# Designing a minibinder against the restriction enzyme HphI

How does a small protein hold on to a surface that offers backbone hydrogen bonds, hydrophobic side chains and charges all close together? Polar groups give up water when they are buried and need new partners, while nonpolar groups need neighbours of matching shape. Our site on the type II restriction enzyme HphI poses this problem with an exposed strand, a nearby loop, a tryptophan and a pair of aspartates.

The target sequence, possibly a single domain of the enzyme: MRLLVASHIKPWCKSNNEERLDGHNGFMFAPHIDALFDNGYISFDDEGKILISPQLGEKDRNAFNIDIDIKLTELPEKTKYYLKYHRDYIYIHN

The starting 64-residue minibinder: GPDERVTVEPIDDPDVEPGVIRFVPGPDPNTVIVEFALDGRTYRATVHAEDPDALERVVVAVRN

All structures and outcomes here are model predictions, and none has been checked by experiment.

At the start, binder V58, V60 and V62 pair through their backbones with target A6, L4 and R2. Binder R57 forms salt bridges with target D34 and D38, and binder D39 forms one with target R2. Each variant is compared with the parent sequence, meaning the best design so far. Changes always refer to binder residues.

## 1. L55K

Binder L55 sits in a helix and rests against target W12. With lysine there, the variant is a poorer predicted binder. The model cannot place it reliably, so we have no new contacts to read. Leucine's branched hydrocarbon probably suits the indole ring better than a flexible, charged chain.

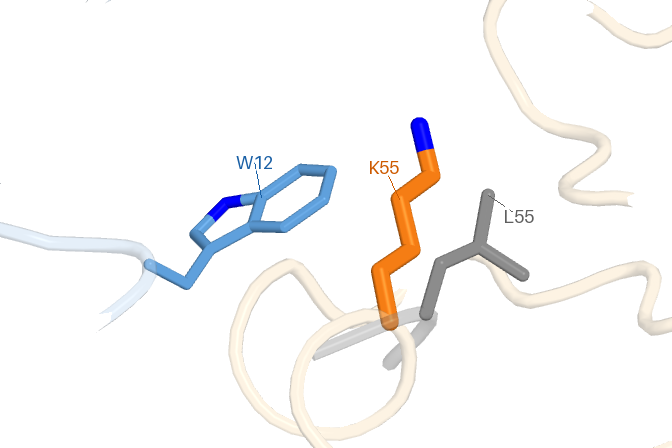
The L55K change beside target W12, with the old side chain in gray, the new one in orange and target residues in blue. The close-ups each come from a single predicted structure, whose polar contacts are dashed; only those that persist from model to model count as bonds in the text.

## 2. I21F and V62G

I21, in a binder loop, contacts target A6, G26, F27 and M28, while binder V62 hydrogen-bonds to the backbone of target R2. Changing both gives a poorer predicted binder with an uncertain placement. Phenylalanine may crowd the loop and glycine may loosen the strand, but we cannot separate the effects.

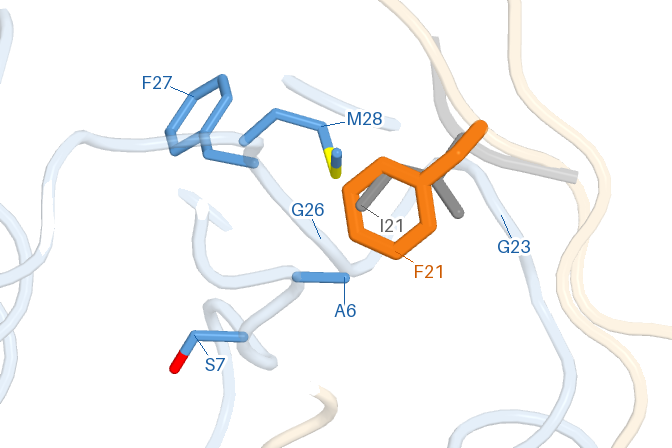
The I21F change near target A6, G26, F27 and M28.

## 3. F36M

Binder F36 projects from a strand onto target M28. The methionine variant is a poorer predicted binder, and its position on the target is unresolved. Both residues are hydrophobic, so the ring's rigid, broad shape may be what matters.

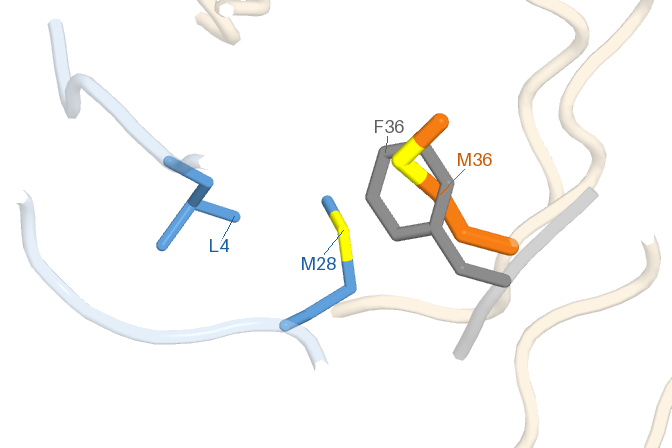
The F36M change with target L4 and M28.

## 4. E56D and A61P

Helical binder residue E56 hydrogen-bonds to target H8 and touches target W12. Binder A61, in the pairing strand, touches target M1. Together the changes make a better predicted binder, which becomes the parent sequence.

D56 keeps those contacts and adds a backbone-to-backbone hydrogen bond with target H8 and a hydrogen bond to the backbone of target W12, although it lies near the like-charged target D38. P61 still touches target M1. The shorter acid may fit the local polar groups better, and proline may stiffen the strand, but this variant alone cannot divide the credit.

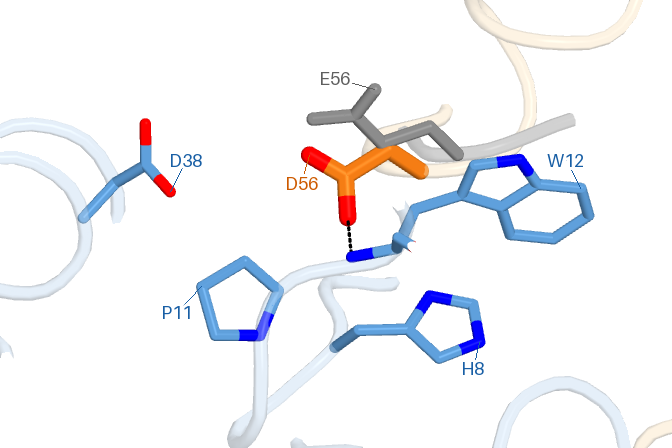
The E56D change among target H8, P11, W12 and D38.

## 5. I21P and D56E

Binder I21 lies against target A6, G26, F27 and M28, and binder D56 bonds to target H8 and W12. This pair of changes yields a poorer predicted binder. P21 loses target A6, and E56 loses the hydrogen bonds that came with aspartate. Either loss could contribute.

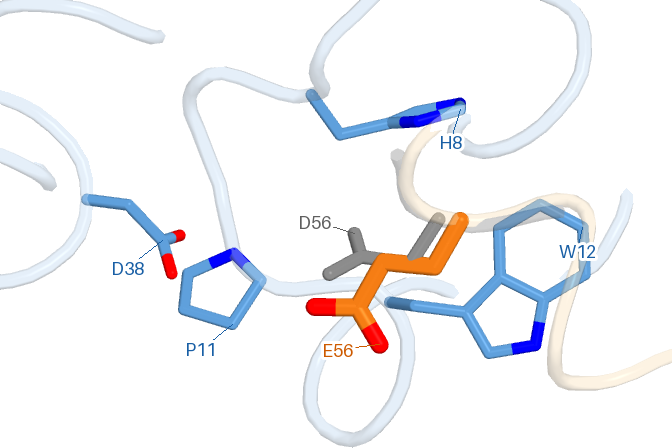
The D56E change with target H8, P11, W12 and D38.

## 6. R57K and V62Y

Binder R57 contacts target S7 and D38 and forms a salt bridge with target D34, while binder V62 pairs with target R2. The variant is a far poorer predicted binder, with no dependable arrangement on the target. Lysine keeps the charge but lacks arginine's broad hydrogen-bonding group, although the bulky tyrosine could equally be responsible.

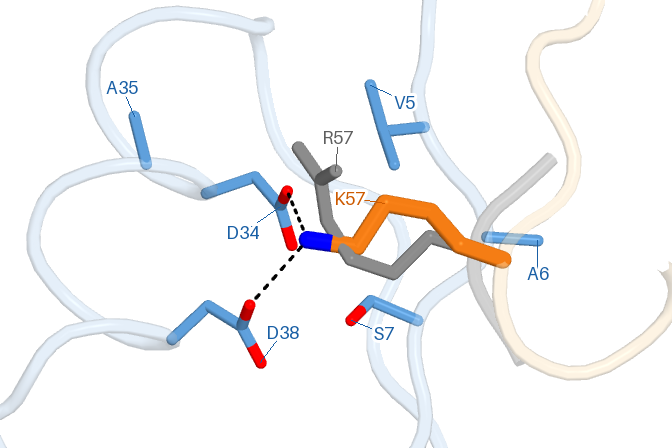
The R57K change near target S7, D34 and D38.

## 7. F23L

From a binder strand, F23 reaches target H8, L21, D22, G23 and G26. Leucine here makes a poorer predicted binder that the model cannot dock with certainty. The smaller side chain probably cannot cover the surface spanned by the ring.

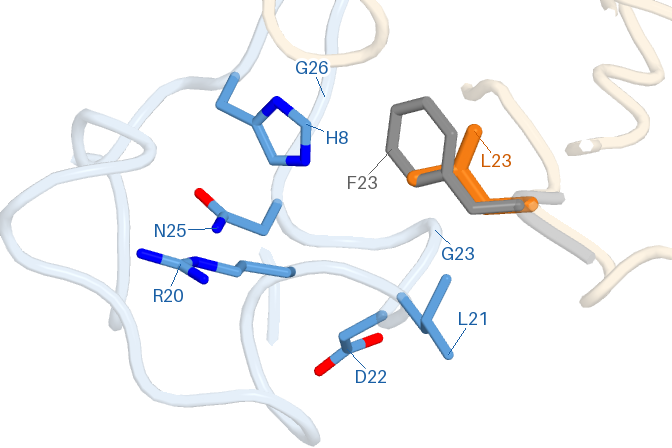
The F23L change beside target H8, L21, D22, G23 and G26.

## 8. D56E and V58P

Binder D56 bonds to target H8 and W12, and binder V58 pairs with the backbone of target A6. The result is a poorer predicted binder. P58 touches target A6 and retains a backbone hydrogen bond to it, necessarily through its carbonyl, since proline has no amide hydrogen. E56 again lacks aspartate's extra bonds, and binder D53 loses a hydrogen bond to target W12. These losses may explain the outcome without any harm from proline.

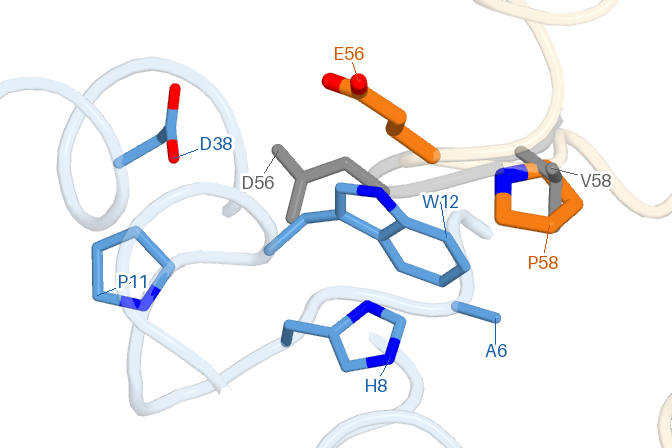
The D56E and V58P changes with target A6, H8, W12 and D38.

## 9. L55N and V60L

Binder L55 touches target W12, while binder V60 pairs with target L4 and contacts target M28. Replacing both produces a far poorer predicted binder whose placement is unreliable. Asparagine, like lysine earlier, puts a polar group by the indole, and leucine favors strands less than valine does. Their shares are unknown.

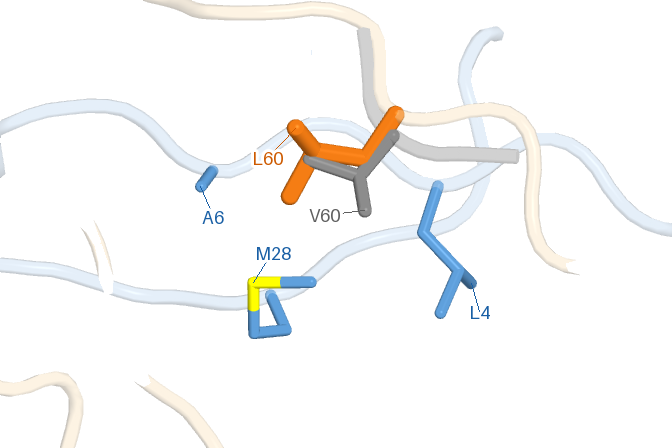
The V60L change near target L4, A6 and M28.

## 10. D56K and V59T

Binder D56 hydrogen-bonds to target H8 and W12, and binder V59, in the pairing strand, touches target L3. This variant is a poorer predicted binder. T59 still meets target L3, but K56 only leans on target W12, and binder D53 and L55 lose their contacts with that tryptophan. A positive charge near target D38 might seem attractive, yet it apparently does not offset the lost bonds, though threonine may also carry a cost.

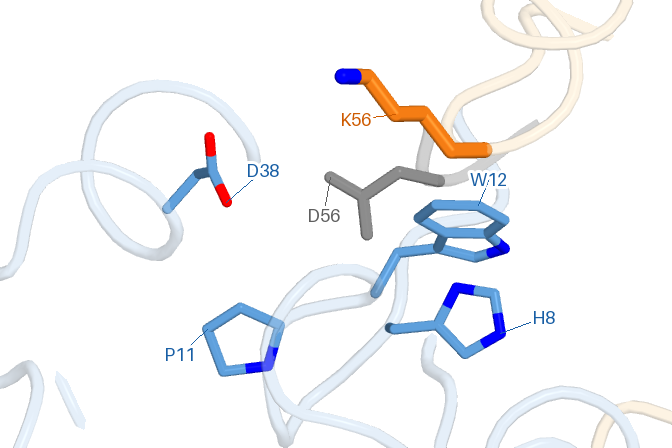
The D56K change among target H8, P11, W12 and D38.

## 11. D56E

Now binder D56, with its bonds to target H8 and W12, changes alone. Glutamate gives a poorer predicted binder. It keeps a hydrogen bond to target H8 and contact with target W12 but forfeits the other bonds, and binder R57 shifts from target S7 toward target V5. Since the charge is unchanged, side-chain length is the likely cause, which supports a role for aspartate in variant 4.

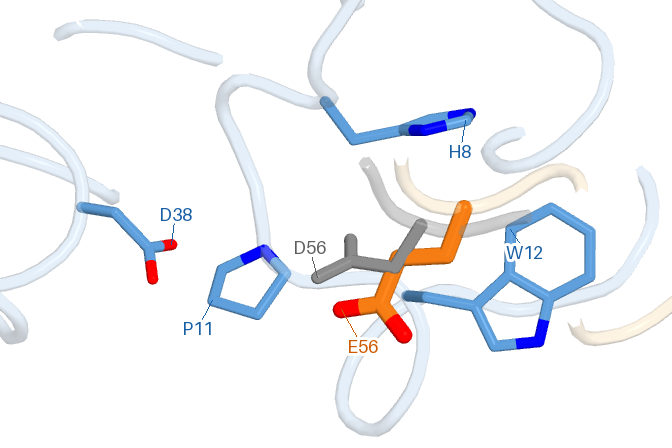
The D56E change beside target H8, P11, W12 and D38.

## 12. P61Y

Binder P61 rests against target M1. With tyrosine, the design is a poorer predicted binder. Y61 reaches both target M1 and L3, but binder F23 loses target D22, and binder R57 no longer nestles against target S7 and D38. A larger local contact may therefore come at the price of a worse fit elsewhere.

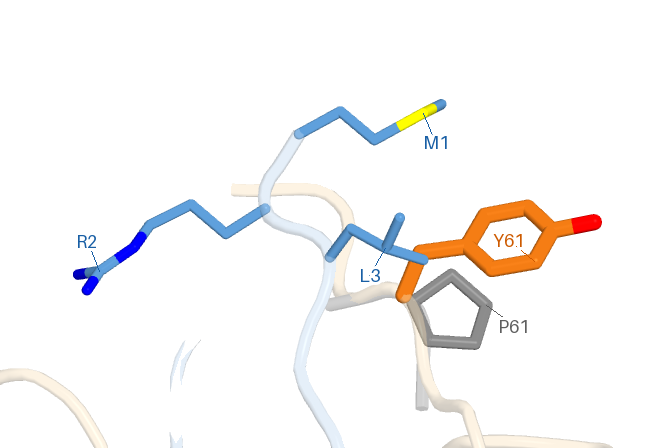
The P61Y change with target M1, R2 and L3.

## 13. F23L and F36L

Binder F23 spans target H8, L21, D22, G23 and G26, and binder F36 meets target M28. The double leucine variant is a far poorer predicted binder, and the model finds no trustworthy complex. F23L is already unfavorable alone, and removing the second ring probably compounds the loss.

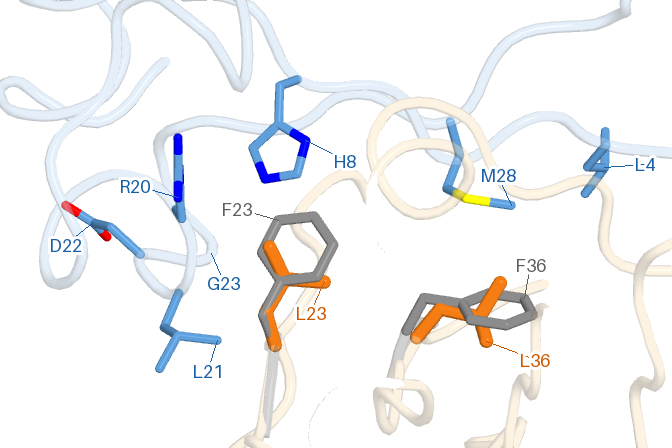
The F23L and F36L changes near target L4, H8, L21 and M28.

## 14. I21A

Binder I21 contacts target A6, G26, F27 and M28. Alanine makes a far better predicted binder, and this becomes the parent sequence.

A21 keeps all those neighbours and gains a backbone hydrogen bond with target G26. Binder G19 now pairs with the backbone of target M28, binder V34 reaches target A6, and binder F23 trades target G23 for N25. The small methyl group probably lets the two backbones approach closely enough to bond. This fits the earlier results with bulky phenylalanine and with proline, which cannot donate a backbone hydrogen bond, although neither was tried alone.

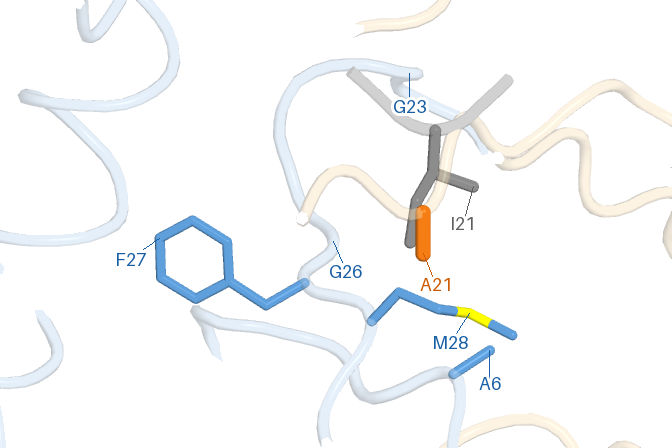
The I21A change beside target A6, G26, F27 and M28.

## 15. F36M and V59M

In this parent sequence, binder F36 contacts target L4 and M28, while binder V59 only grazes target L3, L4 and V5. Two methionines give a far poorer predicted binder with no settled position on the target. F36M was unfavorable alone in an earlier background, so we cannot conclude much about M59.

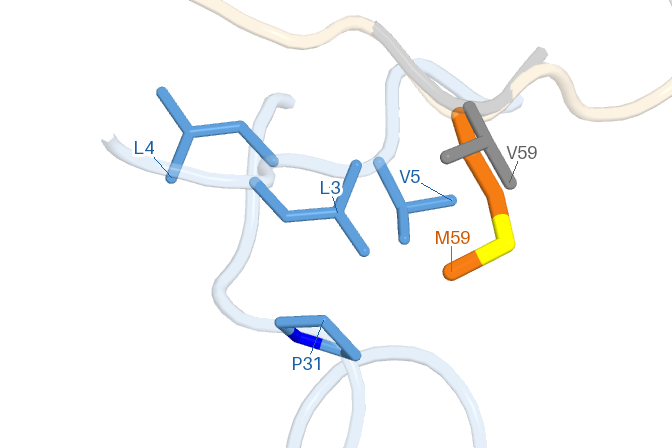
The V59M change near target L3, L4, V5 and P31.

## 16. V59L

Binder V59 makes only glancing contact with target L3, L4 and V5. The leucine variant is a better predicted binder and is carried forward as the parent sequence. L59 settles against target L3, so its extra reach probably turns a marginal hydrophobic contact into a useful one.

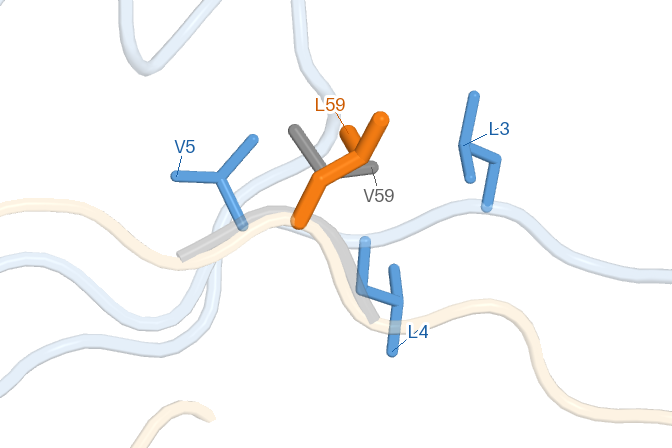
The V59L change with target L3, L4 and V5.

## 17. F23L

Binder F23 now touches target A6, H8, L21, N25 and G26. In this background, leucine makes a far poorer predicted binder. L23 contacts target A6, S7, H8 and G26 but misses target L21 and N25. Binder A21, F36 and D53 also lose contacts with target A6, L4 and W12, respectively. The ring seems to help seat the wider interface.

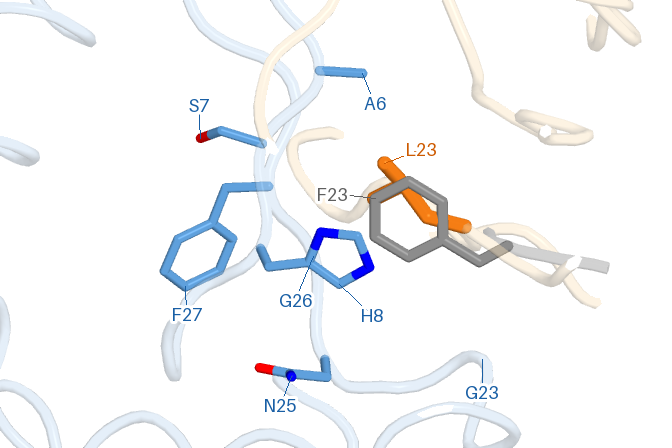
The F23L change among target A6, S7, H8, N25 and G26.

## 18. V20L

Binder loop residue V20 just brushes target G23, G26, F27 and M28. With leucine, the variant is an essentially equivalent predicted binder, so the parent sequence stays. L20 lies against target F27 and P76, and the contacts do not explain why this brings no gain.

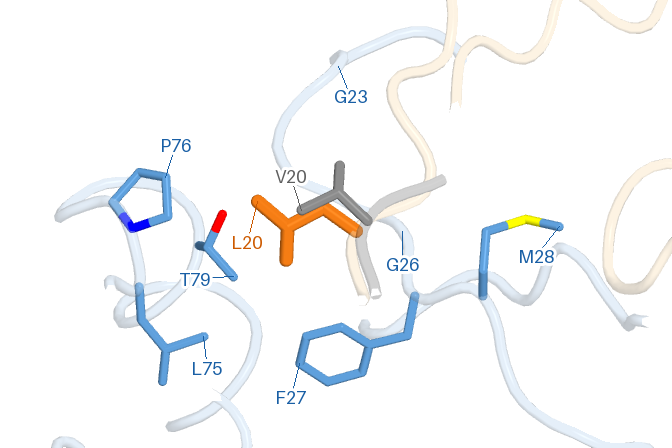
The V20L change near target F27, M28 and P76.

## What the predictions favor

The best design is variant 16, which carries I21A, E56D, V59L and A61P: GPDERVTVEPIDDPDVEPGVARFVPGPDPNTVIVEFALDGRTYRATVHAEDPDALDRVLVPVRN

It is a far better predicted binder than the starting design, and its interface is modelled with confidence.

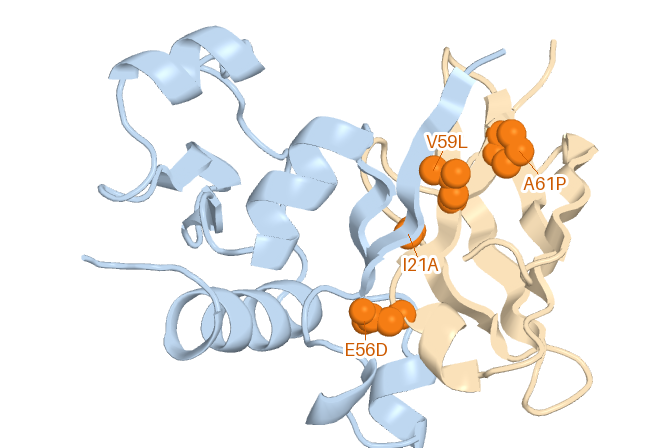
The final complex, with the target in pale blue, the binder in pale orange and the side chains that differ from the start as orange spheres.

The predictions favor a binder that pairs backbone with backbone. Binder V58, V60 and V62 bond along target A6, L4 and R2, while binder G19 and A21 bond to target M28 and G26. A small side chain at binder position 21 appears to permit that close approach.

Around this framework, the favored binder residues are phenylalanine at 23 against target H8 and L21, phenylalanine at 36 against target L4 and M28, and leucines at 55 and 59 against target W12 and L3. A short aspartate at binder position 56 suits target H8 and W12. Binder R57 and D39 supply salt bridges, although neither is tested alone.

The predictions argue against replacing either ring with an aliphatic chain, putting a polar residue at binder position 55, lengthening the side chain at 56, or exchanging the proline at 61 for a bulky tyrosine.